Designing a minibinder for a cellobiose-specific IIA component

A histidine, able both to hydrogen-bond and to pack with its ring, marks this site on the cellobiose-specific IIA component of a Eubacteriales phosphotransferase system. The binder has 90 residues. Every structure and outcome here comes from computer prediction of the interface, not from measurement.

Target: MEMNEMVIFGIISNAGNARGFAYEAIEAAEKSEFEKADALLKEGHEAIGEAHKFQTEMIHAEAQGNHIEFNIILVHAQDHLMTAMSELNMAEKFIKLYRKMEEKCGGSK

Starting binder: GIEELLRRLAEMVEALDAGDEPVDADEAVRLMREALEELRRNPDPRIPPEIVEEVIRRLEAFVDFQPWGENPLLRATGINSFIIQVRALS

In silico complex, binder last:
Amino acid sequence: MEMNEMVIFGIISNAGNARGFAYEAIEAAEKSEFEKADALLKEGHEAIGEAHKFQTEMIHAEAQGNHIEFNIILVHAQDHLMTAMSELNMAEKFIKLYRKMEEKCGGSK
Amino acid sequence: GIEELLRRLAEMVEALDAGDEPVDADEAVRLMREALEELRRNPDPRIPPEIVEEVIRRLEAFVDFQPWGENPLLRATGINSFIIQVRALS
């Protein structure tokens, strides 16, 4: 009936982690620490992967007759994921921009 | 109906997860839009109508904006997020 609450918290937690990693990756790229930025972005994608596993678990349970009951926290969890996805994509673009600036402007320390 | 549309979307997620052939993004968008049309016609009557409409509007923007880009994991996650919310409202 409501094991979904644990899955929802798993989604919210991992989406929050992904967002944190996205912003940390941008900060690292701003300082020209591109290996660190790449590692942080990778951690962000790994956090999305964990949230995706919880989504799959919920969908598989629905297919087995455990209907997904509406609640606002479920919608909130999906909003977190959608925001995290957008922020990870933006972080990737910022890293590419900073890297190009470093290549063309001869890099500052 | 809505069950079949969501089943096909779930198959696309499984294909993305398996690393199979590229998922047709236009087909996914078409299926999502059809699912939202069906949801408007027959939502769960226990849910306040203004909440159903607000979630539908957010899902329409999500489908139109496609924030997942080209990343297969993000695409699969986005489709799953859509499936979960539509299931919850229907």
């Amino acid at each position: 009936m409501e094991m979904n609450e644990m899955v929802i918290f798993g989604i919210i937690s991992n989406a929050g982690n992904a967002r944190g990693f996205a912003y940390e990756a941008i900060e690292a790229a701003e300082k020209s620490e591109f290996e660190k930025a790449d590692a942080l972005l990778k951690e962000g994608h790994e956090a999305i992967g964990e949230a995706h596993k919880f989504q799959t678990e919920m969908i598989h349970a629905e297919a087995q007759g455990n209907h997904i009951e509406f609640n606002i926290i479920l919608v909130h969890a999906q909003d977190h994921l959608m925001t995290a996805m957008s922020e990870l994509n933006m972080a990737e673009k910022f890293i590419k921009l900073y890297r190009k600036m470093e290549e063309k402007c001869g890099g500052s320390k | 109906g809505i069950e079949e549309l969501l089943r096909r979307l779930a198959e696309m997620v499984e294909a993305l997860d398996a690393g199979d052939e590229p998922v047709d993004a236009d087909e996914a968008v078409r299926l999502m839009r059809e699912a939202l049309e069906e949801l408007r016609r027959n939502p769960d009557p226990r849910i306040p109508p203004e909440i159903v409409e607000e979630v539908i509007r957010r899902l329409e923007a999500f489908v139109d904006f496609q924030p997942w880009g080209e990343n297969p994991l993000l695409r699969a996650t986005g489709i799953n997020s859509f499936i979960i919310q539509v299931r919850a409202l229907s």

That histidine is target H52, which hydrogen-bonds to binder D17 and T77. The binder's fourth helix lies across the target's helices and reaches a loop bearing F70.

1. Does E14A undermine what the running best already does well? No, predicted binding keeps pace. Binder E14, in helix 1, only grazes target H60, and alanine makes no lasting contact. Binder R87 also leaves target I68, at no evident cost. The starting design stays.

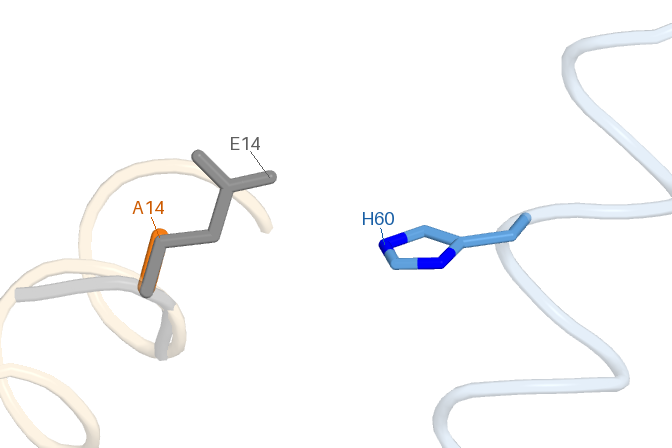
E14A near target H60, with the old side chain gray, the new one orange and target residues blue. Throughout, dashed lines are the polar contacts of just the one model drawn; only those that persist from model to model count as bonds in the text.

2. Suppose we introduce F65S+A88R: what happens to binding? It is predicted to stay put. Binder position 65, in helix 3, has no steady contact either way. In helix 4, A88 rests on target F70, while arginine adds target I68 and L74 and a salt bridge to E62. The added contacts bring no net benefit, and the pair is dropped.

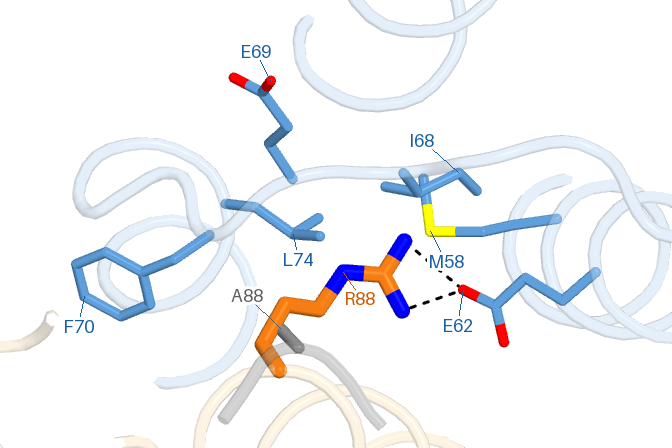
A88R with target E62, I68, F70 and L74.

3. Does the S81N+R87K variant outperform the running best? No, they are predicted to perform alike. In helix 4, asparagine keeps serine's hydrogen bond to target Q78 and adds that residue's backbone and M82. Lysine trades target I68 for F70 and forms a salt bridge with E62. Both preserve the side chain's general character, and neither is kept.

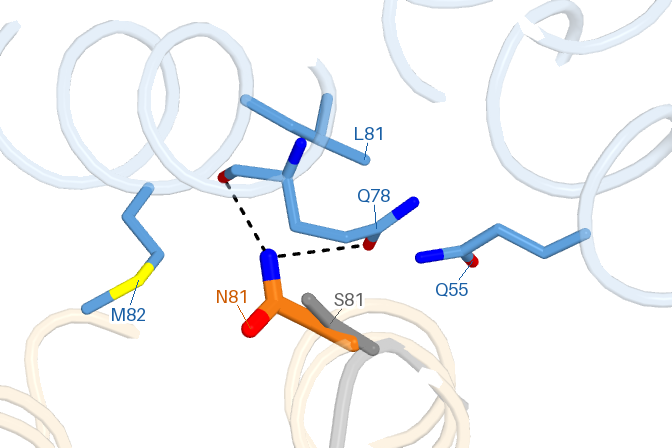
S81N with target Q78, L81 and M82.

4. Rank I84L against the running best: which is predicted to bind more strongly? Neither; they look equivalent. Binder I84, in helix 4, nestles among target Q55, M58, I59, I68, L74 and Q78. Leucine retains only Q55, M58 and I59, but its similar hydrophobic bulk may suffice. Isoleucine stays.

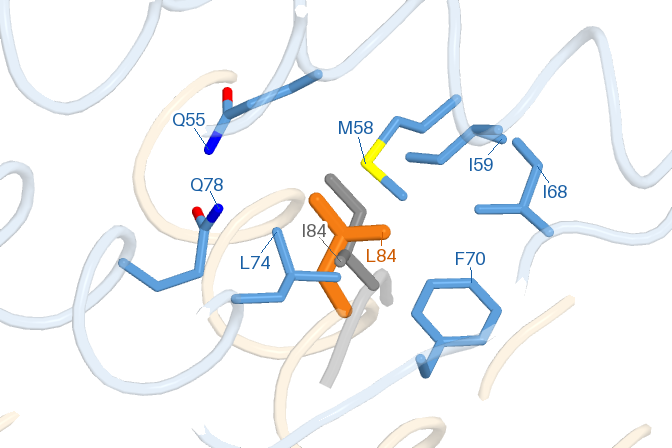
I84L with target Q55, M58, I59, I68, L74 and Q78.

5. Can I83K be regarded as beneficial for engaging the target? No, it is predicted to be severely detrimental. Binder I83, in helix 4, lies against target I59. With lysine, no reliable bound arrangement emerges, so new contacts cannot be read. A charge may be unwelcome beside this hydrophobic partner. I83 stays.

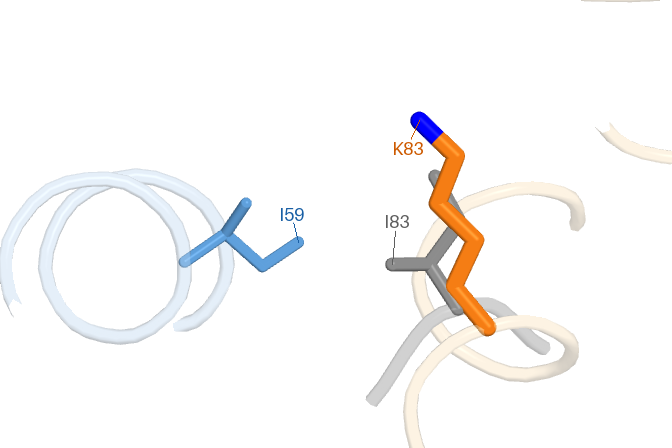
I83K beside target I59.

6. Does N80Q+I84A undermine the running best? No, it keeps pace in the prediction. In helix 4, glutamine touches target Q55 and I59 as asparagine did, while alanine keeps only Q78 of isoleucine's neighbors. Binder I47 and I51 leave target F70, and binder L59 meets target M82. Opposing effects could be hiding in this pair, which is not kept.

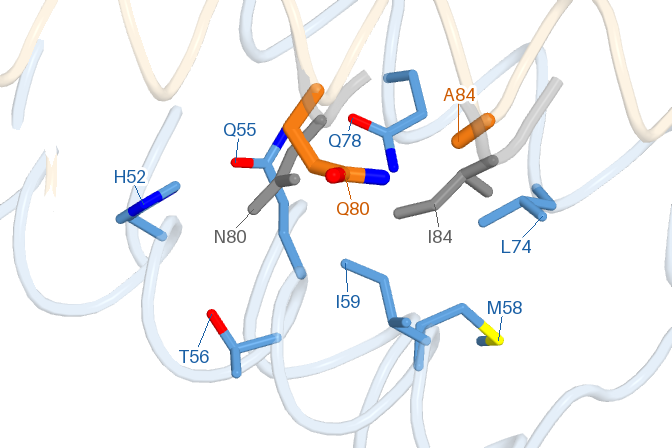
N80Q+I84A with target H52, Q55, M58, I59 and Q78.

7. If we introduce L89K, what happens to binding? The model shows little change. Binder L89, at the end of helix 4, leans on target F70, whereas lysine merely brushes V75. That leucine contact seems dispensable, perhaps because other binder residues also cover F70. The running best stands.

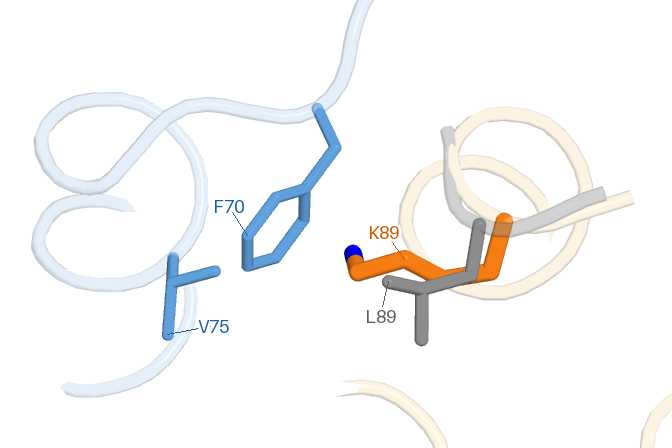
L89K with target F70 and V75.

8. Does the E14T variant outperform the running best? No, their computed binding is alike. Threonine gives up binder E14's faint touch on target H60. As with alanine, shortening this peripheral side chain seems to matter little, and glutamate stays.

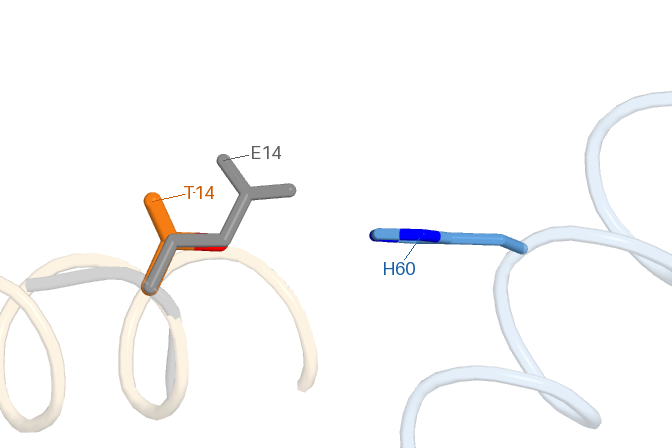
E14T near target H60.

9. Rank N80Q against the running best: which binds more strongly? The variant is predicted to be stronger. Binder N80 only rests against target Q55 and I59. Glutamine, longer by a methylene, keeps those contacts and hydrogen-bonds to target Q55, T56 and both the side chain and backbone of H52. Extra reach probably brings its amide into this polar cluster. Those bonds are absent in round 6, suggesting that I84A cancels the benefit there. N80Q joins the running best.

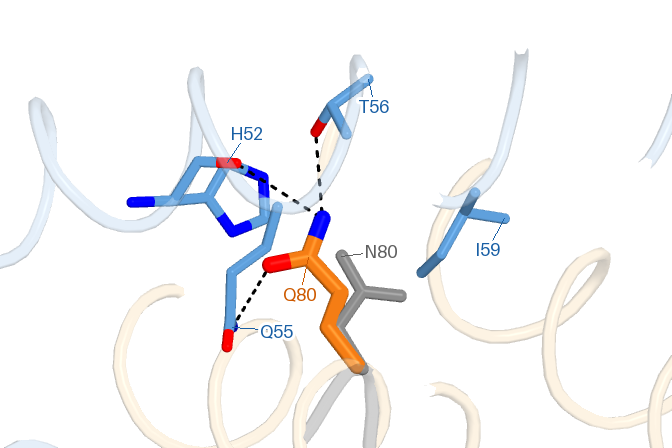
N80Q with target H52, Q55, T56 and I59.

10. Can S90Q be regarded as beneficial? No, it is predicted to be inconsequential. At the binder's final position, serine and glutamine alike only skim target H67, so the longer side chain finds little to hold. Serine stays.

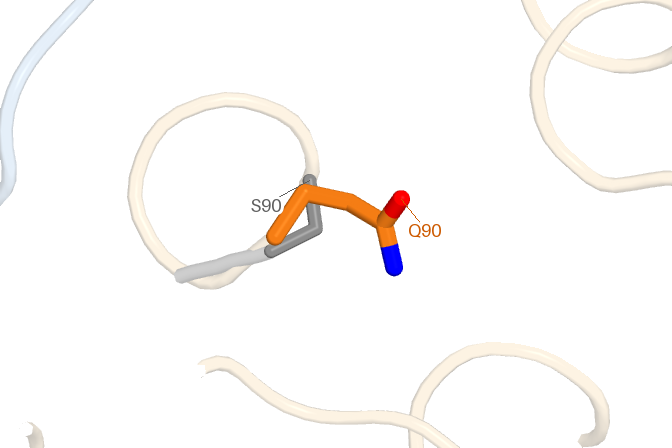
S90Q, with no target residue close enough to be drawn.

11. Does A88G undermine the running best? No, modelled binding keeps pace. Binder A88 now only brushes target I68, E69, F70 and L74, and glycine retains just a trace of F70. The methyl group apparently contributes little. The substitution is not kept.

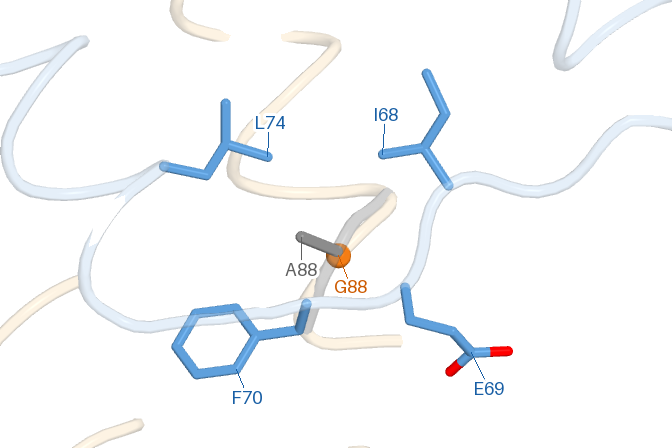
A88G with target I68, E69, F70 and L74.

12. Suppose we introduce D17H+T77E: what happens to binding? It is predicted to fall sharply. Binder D17, in helix 1, and T77, in helix 4, both hydrogen-bond to target H52, and T77 also sits against target I48, L81 and M85. The variant yields no trustworthy pose. Burying glutamate among hydrophobic residues is a plausible cause, but either substitution could be responsible. Both are discarded.

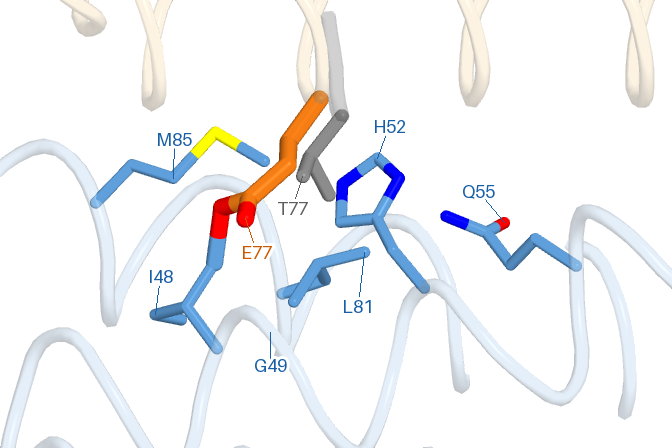
T77E with target I48, H52, Q55, L81 and M85.

13. Does the T77N variant outperform the running best? No, it is predicted to underperform by a wide margin. Asparagine still touches target I48 and M85 but loses L81, the hydrogen bond to H52 and the backbone bond to Q55. Binder Q80 also loses its bond to target Q55. Threonine's compact pairing of hydroxyl and methyl seems to suit this partly polar, partly greasy spot, and it stays.

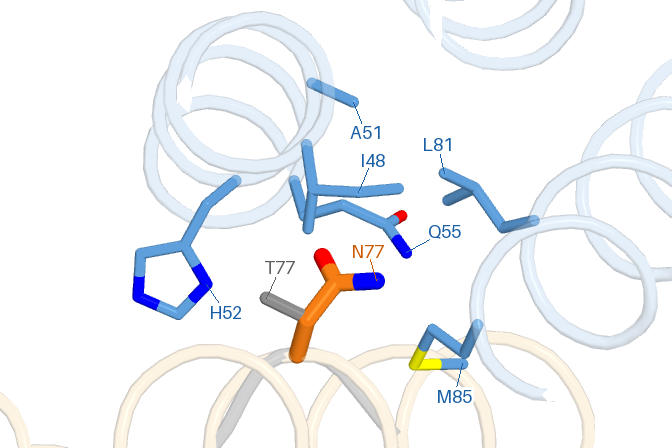
T77N with target I48, H52, Q55, L81 and M85.

14. Rank E14L+I84V against the running best: which binds more strongly? The prediction favors the running best, which stays. Leucine settles on target I59 and H60, and binder helix 1 gains contacts with target E62 and A63. Valine, however, loses target Q55, M58, I59 and I68, touching only L74 and Q78. An underfilled pocket would fit round 6, though leucine may also be shifting the binder.

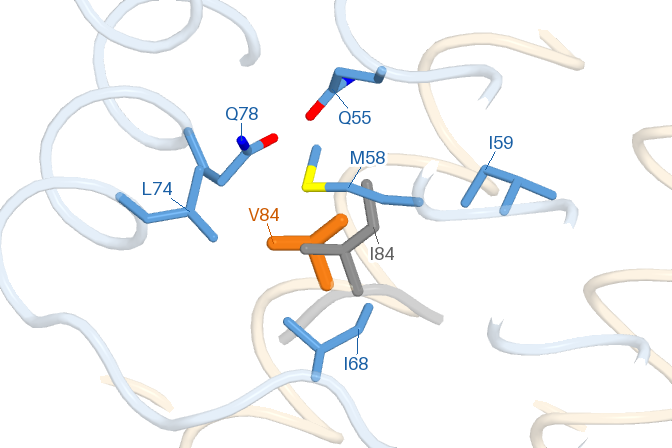
I84V with target Q55, M58, I59, I68, L74 and Q78.

15. Can A88M be regarded as beneficial? Yes, it is predicted to help. Where alanine only skims the surface, methionine settles against target I68, F70, N71, L74 and V75. A long, flexible, uncharged side chain probably suits this largely hydrophobic patch. Arginine reaches it too in round 2, without a gain, though it is charged and comes with another substitution. A88M is carried forward.

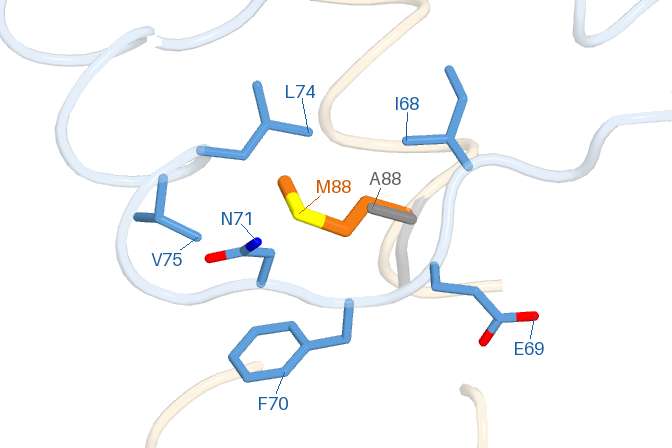
A88M with target I68, F70, N71, L74 and V75.

16. Does F65N+S81I undermine the running best? No, it builds on it, improving predicted binding. Binder position 65 still has no steady contact. Isoleucine exchanges serine's hydrogen bonds to target Q55 and Q78 for packing against target Q78, L81 and M82, while binder F62 and P67 gain contact with target M85. Better hydrophobic packing is the likely reason, although neither substitution is tested alone. Both are kept.

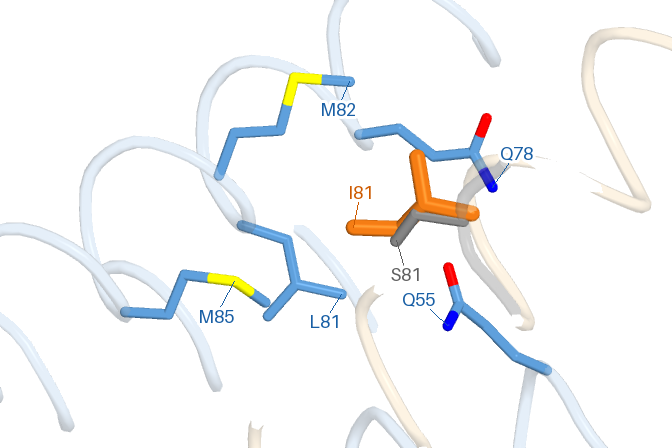
S81I with target Q55, Q78, L81 and M82.

The best design overall carries F65N+N80Q+S81I+A88M. It is predicted to bind far better than the start, with a confidently modelled interface.

Final binder: GIEELLRRLAEMVEALDAGDEPVDADEAVRLMREALEELRRNPDPRIPPEIVEEVIRRLEAFVDNQPWGENPLLRATGIQIFIIQVRMLS

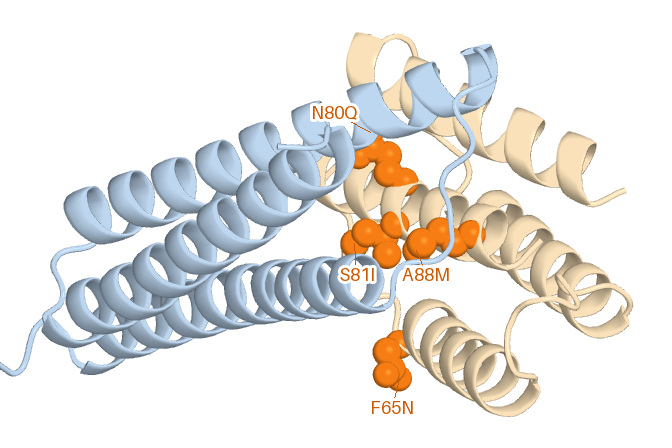
The final complex, with the target pale blue, the binder pale orange and side chains that differ from the start as orange spheres.

What does this target want from a binder? The predictions favor a fourth helix that combines well-placed polar groups with hydrophobic packing. Around target H52 and Q55, they favor threonine at binder position 77 and glutamine at 80. Elsewhere they favor isoleucine at 83 against target I59, isoleucine or leucine at 84 beside target M58, methionine at 88 by the target's F70 loop and, less certainly, isoleucine at 81 against target L81 and M82. They argue against lysine at 83, asparagine at 77 and the D17H+T77E pair, and probably against shrinking 84. Binder positions 14, 89 and 90 tolerate the single substitutions tried, and added salt bridges to target E62 bring no predicted gain in the pairs tested.